# Shaping a nanobody against a bacterial thioredoxin

The target was a thiol reductase thioredoxin from Sphingobacterium, a member of a protein family known for thiol–disulfide exchange. The site combined loops with short stretches of helix and offered mostly nonpolar side chains, a few charges and some exposed backbone.

Target sequence: MARIIKFEKNDCAPCAQVSAYLDQKGIQYETVNPFDEPDLAARFKIRTVPTVIVLENEEIQHRIIGFKPEELAAIAL

Starting nanobody: QVQLVETGGGLVQPGGSLRLSCTASGFTLSSYPMYWVRQAPGKGLEWLSGISGGGGSTSYARSVKGRFTISRDNAKNTLYLQMNSLQPDDTAVYFCVKISGGYDSYEITFYWGQGTQVTVSS

Predicted structure:
């Protein structure tokens, strides 16, 4: 089962676009703010928000930087 | 130019105390969240504590909660870590860290100091 993490911050229009896309597709995900959980941001080497990380068996399957509908479509559950 | 300089490390006996300082230049420290991170010999990074921009909230790793206290002095542009009840497994290089980011920035960049050695030994 895939674990999906969206790194985001407050007042972030492209973060909202990613959320809207994922919600419309019925995809469940966790949200993480790098400033609240910097250890997670550092561990996943997050350089920008939004960034979506898709994990399978604790390994990164996708890293989607920014709002990219074509790449988000690859998140098939 | 962002610079962070840690001082205050040293050798201390178990049960002892140290206060680390991190002097910032090139930015106003109180405008950004700031963090303390340590690396023990042969181990990965451990994120110990954070303090919000504006100073309203603090956070601590379970391993140090109750023993360590993060604070800052805005007039001196300096971050502190008060460390009490030190044990040998607190031996590490301690770094202060700034994360960039603001209202108009989606970038997440980490700025690190050079670190200060803390050794807890009899």
């Amino acid at each position: 089962m895939a674990r999906i993490i969206k790194f985001e911050k407050n007042d972030c229009a492209p973060c909202a676009q990613v959320s809207a896309y994922l919600d419309q597709k019925g995809i469940q995900y966790e949200t993480v703010n790098p400033f609240d959980e910097p250890d997670l941001a550092a561990r996943f080497k997050i350089r920008t928000v939004p960034t979506v990380i898709v994990l399978e068996n604790e390994e990164i399957q996708h890293r989607i930087i920014g709002f990219k509908p074509e790449e988000l479509a690859a998140i098939a559950l | 130019q962002v610079q962070l300089v840690e001082t205050g490390g040293g050798l201390v006996q178990p049960g002892g105390s140290l206060r680390l300082s991190c002097t910032a230049s090139g930015f106003t420290l109180s405008s950004y969240p700031m963090y303390w991170v340590r690396q023990a010999p042969g181990k990965g990074l451990e994120w110990l504590s954070g303090i919000s921009g504006g100073g309203g909230s603090t956070s601590y790793a379970r391993s140090v909660k109750g023993r360590f206290t993060i604070s800052r002095d805005n007039a001196k542009n300096t971050l502190y870590l008060q460390m009490n009840s030190l044990q040998p497994d607190d031996t590490a290089v301690y770094f202060c860290v700034k994360i960039s980011g603001g209202y108009d920035s989606y970038e997440i960049t980490f700025y690190w100091g050079q670190g200060t050695q803390v050794t807890v030994s009899s």

Every verdict on binding here came from scoring the interface of a predicted structure, so neither structures nor outcomes were measured. Residues are numbered sequentially along each chain, without an antibody numbering scheme.

In the starting model, the nanobody's P33 and Y35 in CDR1 and I99 in CDR3 gathered around the target's F35 and P38. Framework residue W47 lay against target P38, D39 and A42, while Y106, I108 and F110 in CDR3 covered the neighboring surface. A script chose the substitutions, and each variant was built on and compared with the best design so far, called the template.

## The far side of CDR3

I108Q made the nanobody far less likely to bind, by the model. The isoleucine had nestled among target P34, F35, R47, T48 and V49, with a backbone hydrogen bond to R47. The variant could not be placed reliably, perhaps because glutamine brought a polar amide into a largely nonpolar recess.

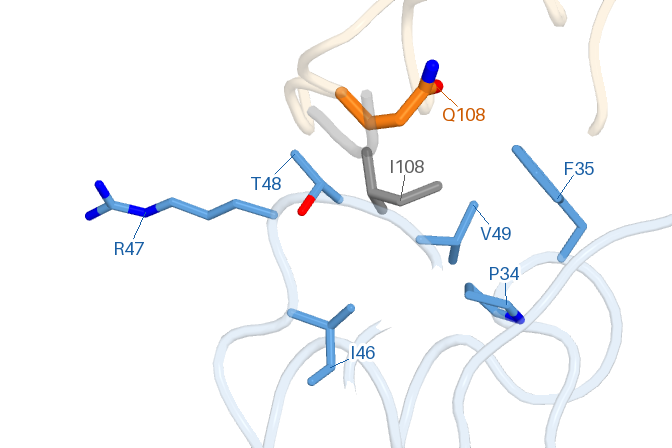
I108Q laid onto the template's pose, with the old side chain in gray, the new one in orange and target residues including P34, F35, R47 and V49 in blue. Only one of the repeated predictions is pictured each time, with dashes for its possible hydrogen bonds; the text counts only contacts that most of the models share.

With Y106W, the modelled interface deteriorated. The tyrosine had rested against target K9, C12, P14 and V49, and its backbone had hydrogen-bonded to that of V49. Tryptophan kept the aromatic character in a larger ring system, but no dependable pose emerged to show what went amiss in this template.

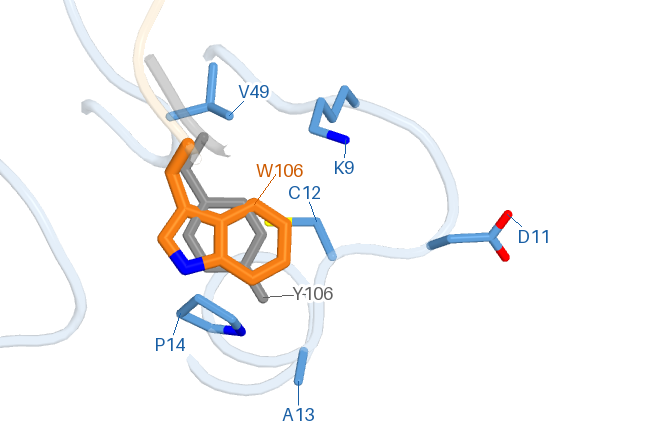
Y106W beside target K9, C12, P14 and V49.

F110L was predicted to bind far worse. The phenylalanine had covered A41 and A42 on a target helix, and with leucine the docking became uncertain. Alanines leave a shallow surface, which a broad, flat ring may cover better than a shorter, branched side chain.

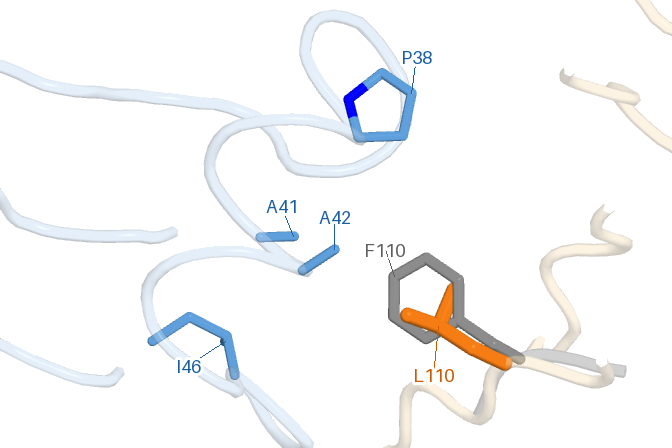
F110L near target P38, A41, A42 and I46.

## The base and middle of CDR3, with neighboring CDR1

I99L left the modelled interface about the same and was not carried forward. Isoleucine had touched target F35 and P38, whereas leucine touched only F35. Moving the branch along a side chain of equal size was apparently tolerated.

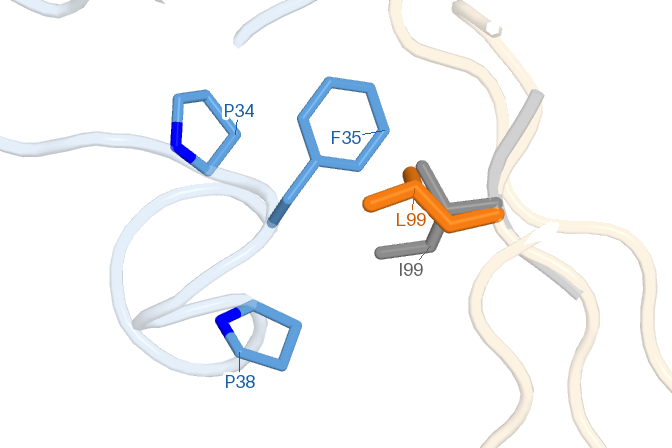
I99L next to target P34, F35 and P38.

The model rated S105W less likely to bind. This CDR3 serine had only grazed target K9, and the tryptophan variant had no trustworthy placement. With so little direct contact to lose, the cost may have come from the large ring disturbing the loop.

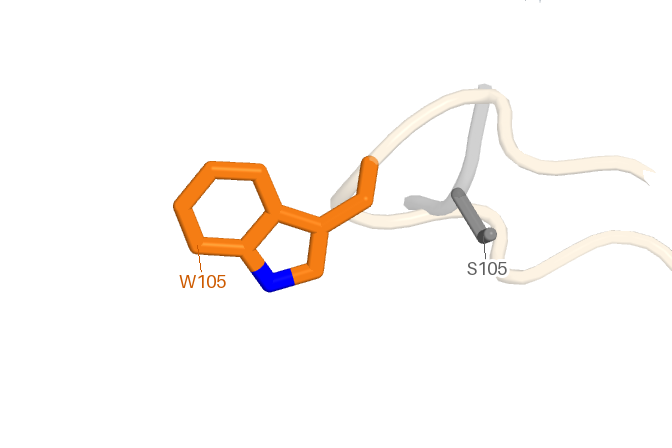
S105W, with no target residue close enough to be drawn.

Under I99F/Y103D/S105D, the modelled interface deteriorated sharply. Of these CDR3 residues, only I99 had been well engaged, against target F35 and P38; Y103 had made no lasting contact and S105 had brushed K9. The complex was no longer predicted with confidence. Crowding by phenylalanine and the added negative charge were both plausible causes.

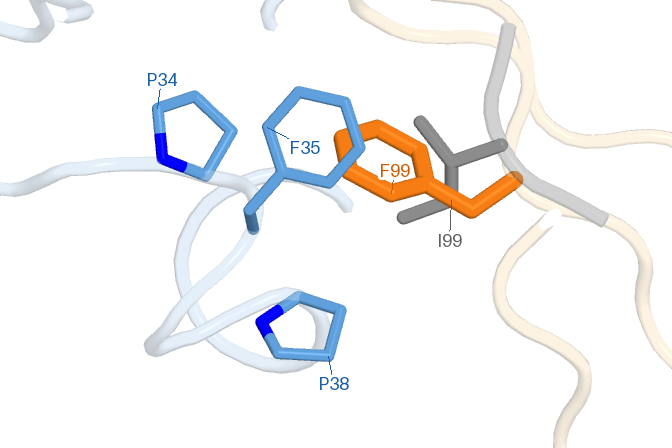
The I99F substitution with target P34, F35 and P38.

Y35F/G102Y/I108W was far less likely to bind, by the model. It removed the hydroxyl from the nanobody's Y35, which had hydrogen-bonded to the backbone of target F35. It also replaced a glycine that had no stable target contact and put a bulky ring in the recess occupied by I108. No reliable pose remained, and the effects could not be separated.

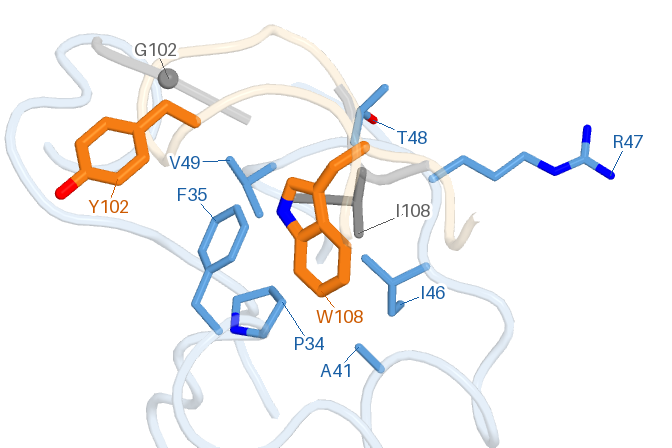
I108W and G102Y laid onto the template's pose, with target P34, F35, R47 and V49.

S100V was predicted to bind worse. The serine, early in CDR3, had only skimmed target F35, and valine left the nanobody without a convincing placement. Being near an aromatic ring was evidently not enough to make a hydrophobic substitution useful.

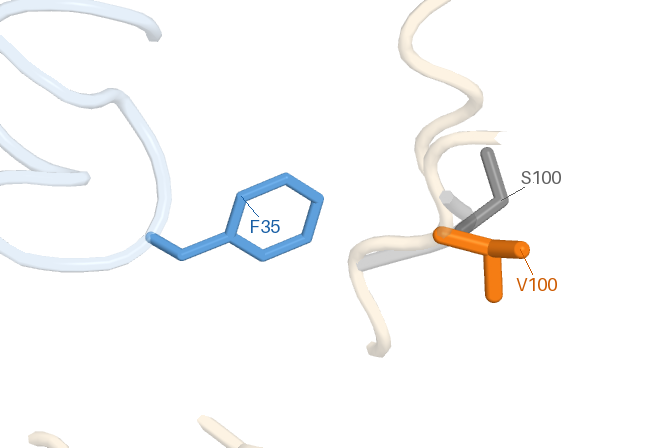
S100V beside target F35.

S100I also made binding less likely in the model. Again a faint contact with target F35 gave way to an uncertain pose. Valine and isoleucine both branch next to the backbone and lack serine's hydroxyl, so either might have altered the shape of the loop.

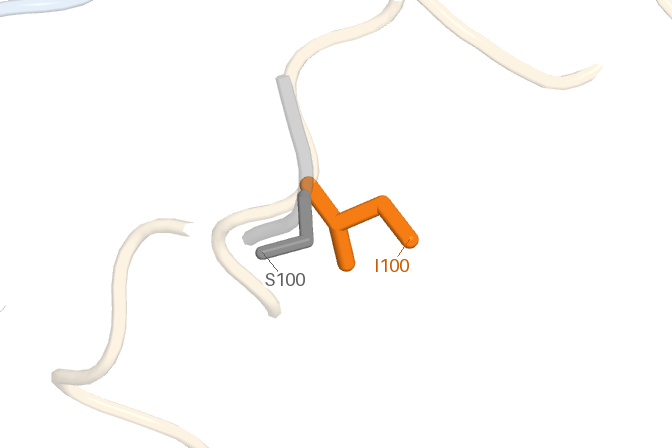
S100I, with no target residue within drawing distance.

For I99V, the prediction was much worse binding. Valine is just one carbon smaller than the isoleucine that had met target F35 and P38, yet the model could no longer settle on a pose. Since leucine had been tolerated, the position seemed to need an aliphatic side chain with enough reach.

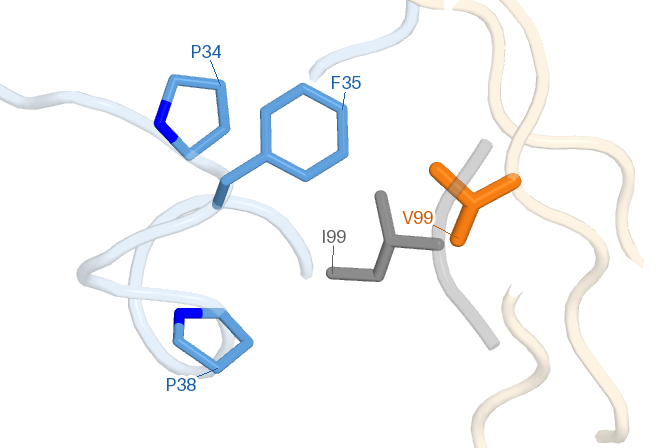
I99V facing target P34, F35 and P38.

With P33H/I99L, the modelled interface improved, and this variant became the template. Histidine lay against target F35 as proline had, and L99 met F35 but not P38. The nanobody's W47 also lost its contact with target A42. Because I99L alone had changed little, the gain probably came from histidine or from the pairing. An imidazole ring can interact favorably with phenylalanine, although the contacts themselves did not explain the gain.

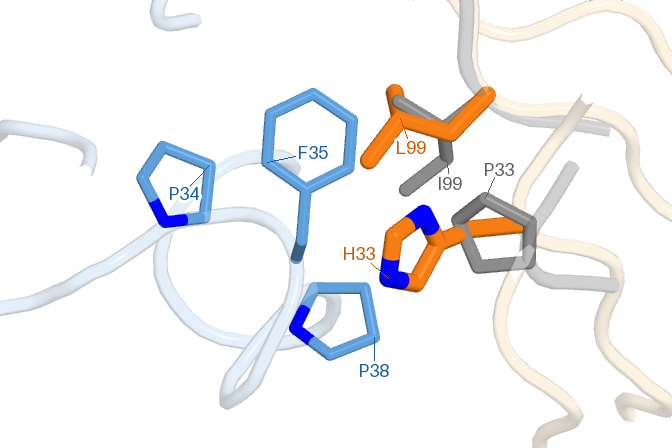
P33H and I99L around target P34, F35 and P38.

L99V/S105D was predicted to bind far worse than the new template. L99 had leaned on target F35, S105 had scarcely reached K9, and the variant's position on the target was uncertain. The result echoed the earlier valine at 99, though the aspartate could have contributed.

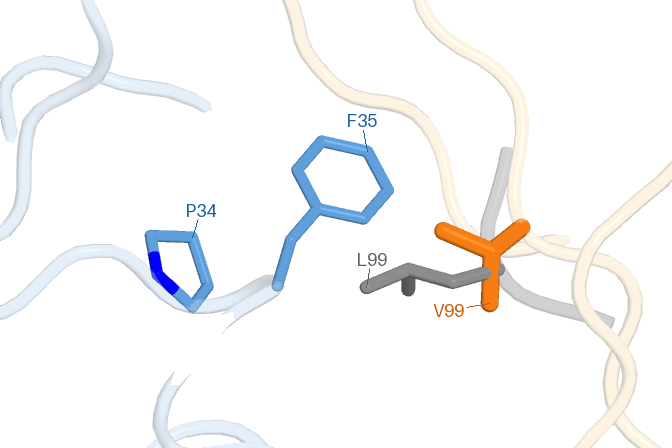
The L99V substitution near target P34 and F35.

## The loops around target K9 and F35

H33S/G101Q/Y106G caused the modelled interface to deteriorate. Q101 in CDR3 gained packing against target K9 and F35, but the small S33 hardly reached F35. G106 preserved the backbone hydrogen bond to target V49 while giving up all of the tyrosine's packing. Elsewhere, I108 lost target T48 and V49, and W47 regained A42. Removing the rings probably cost more than the glutamine supplied.

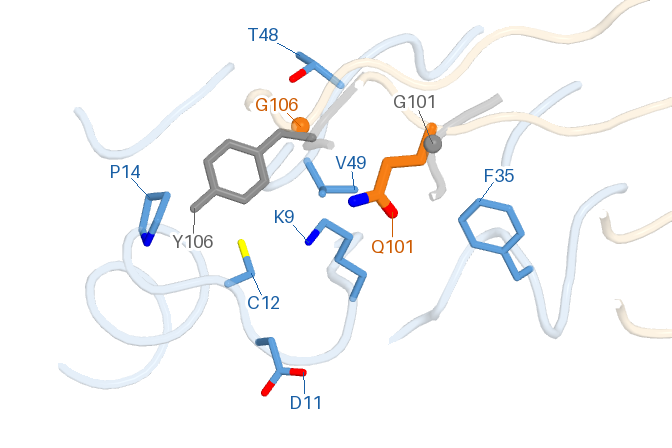
Y106G and G101Q with target K9, C12, P14, F35 and V49.

By the model, Y35F/Y103N was less likely to bind. The nanobody's new phenylalanine still rested on target P38 but could not hydrogen-bond to the backbone of target F35. Position 103 only brushed target K9 before and after, and W47 picked up A42. The missing hydrogen bond was the likeliest explanation, although Y35F was never tried alone.

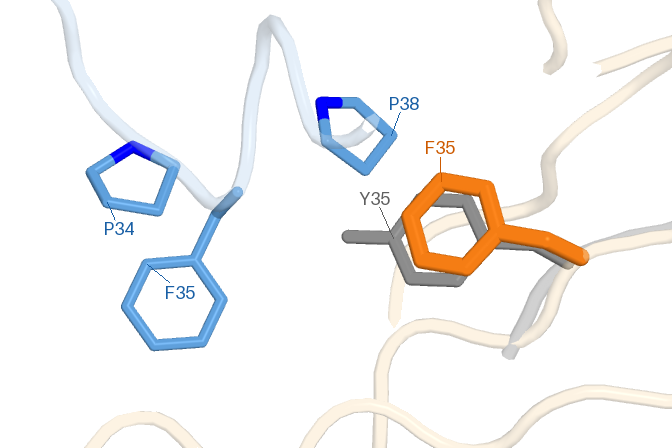
The nanobody's Y35F substitution beside target P34, F35 and P38.

S100G/G101T was predicted to bind worse. Threonine turned a glancing contact with target F35 into real packing, but G100 lost its light touch on that residue, and I108 lost a contact with target I46 that it had made in this template. Glycine at 100 may have loosened the loop. Together with the valine and isoleucine results, this hinted at a structural role for the serine.

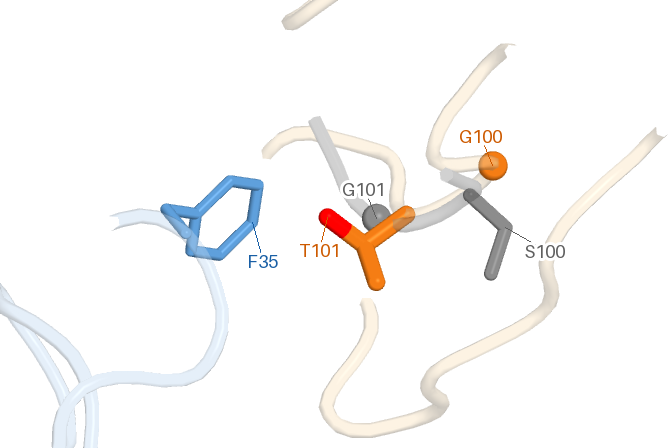
S100G and G101T next to target F35.

G101L/Y106W/I108L was more likely to bind, by the model, and took over as the template. Where glycine had barely reached target F35, L101 spanned K9, F35 and V49. W106 kept C12, P14, V49 and the backbone hydrogen bond, but let go of K9. L108 retained P34, F35, I46 and R47, including the backbone bond to R47, while releasing T48 and V49.

L101 thus met K9 and V49 just as its neighbors withdrew from them, and a leucine can suit both valine and the hydrocarbon stem of lysine. Y106W alone had been unfavorable in the starting design, so its effect either depended on its surroundings or was outweighed here. No single substitution could be given the credit.

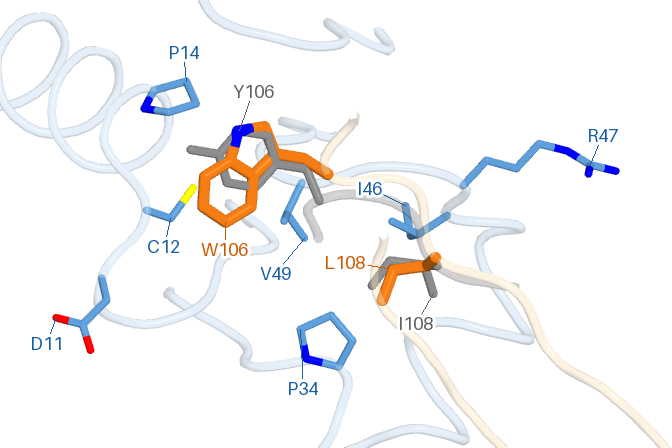
I108L and Y106W among target C12, P14, P34, I46, R47 and V49.

## The rim of the interface

S31D made no appreciable difference to predicted binding, and the template kept its serine. Neither residue at this CDR1 position held a contact with the target, so the added charge probably just faced solvent.

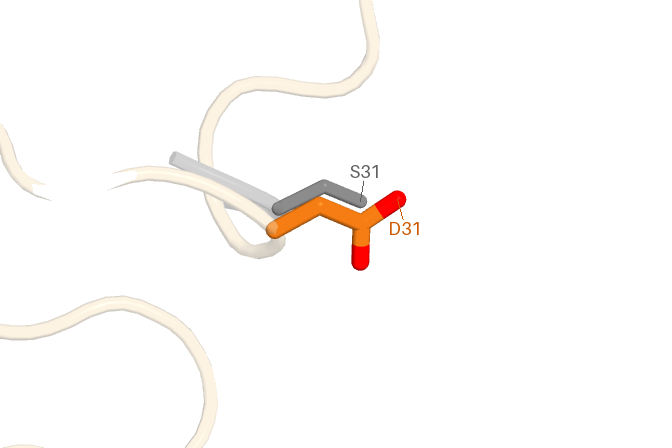
S31D, with no target residue near enough to show.

G102D was predicted to bind better and was carried forward. Neither glycine nor aspartate at this CDR3 position touched the target consistently, so the contacts offered no explanation. A less flexible loop or a longer-range attraction to a positive charge such as target K9 was possible, but speculative.

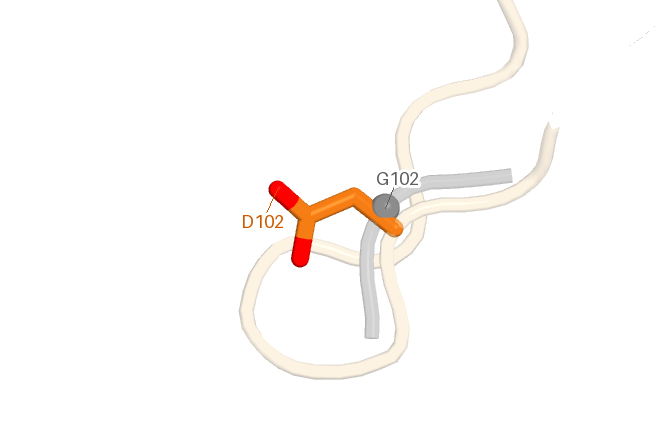
G102D, with no target residue close enough to appear.

## The whole interface

The best design overall carried P33H/I99L/G101L/G102D/Y106W/I108L. It was predicted to bind far better than the starting nanobody, and its interface was modelled with confidence.

Final nanobody: QVQLVETGGGLVQPGGSLRLSCTASGFTLSSYHMYWVRQAPGKGLEWLSGISGGGGSTSYARSVKGRFTISRDNAKNTLYLQMNSLQPDDTAVYFCVKLSLDYDSWELTFYWGQGTQVTVSS

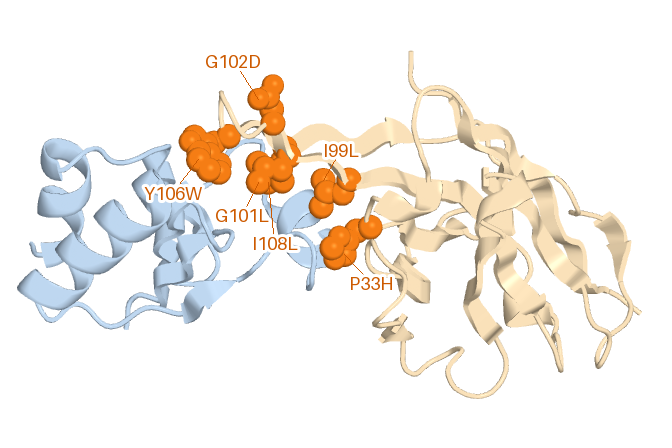
The final complex, with the target in pale blue, the nanobody in pale orange and the side chains that differ from the start as orange spheres.

The predictions favored a binder that surrounded target F35 with rings and medium-sized aliphatic side chains, here H33, L99, L101 and L108. Positions 99 and 108 each accommodated isoleucine or leucine, and leucine at 101 extended the nonpolar surface toward target K9 and V49. Aromatic residues covered the flanks, with position 106 over target C12 and P14, W47 on the helix bearing P38, D39 and A42, and F110 against A42.

The favored designs also hydrogen-bonded to the target's backbone, from the nanobody's Y35 to target F35 and from the main chain at 106 and 108 to target V49 and R47. With little or no direct contact, serine at 100 and aspartate at 102 were preferred.

The predictions argued against valine at 99, glutamine at 108, leucine at 110, valine or isoleucine at 100, and tryptophan at 105. Less directly, since these came in combinations, they also discouraged large rings at 99 or 108, aspartate at 105, and removal of the Y35 hydroxyl or the ring at 106. Overall, they favored closely fitted nonpolar packing around intact hydrogen bonds to the target's backbone.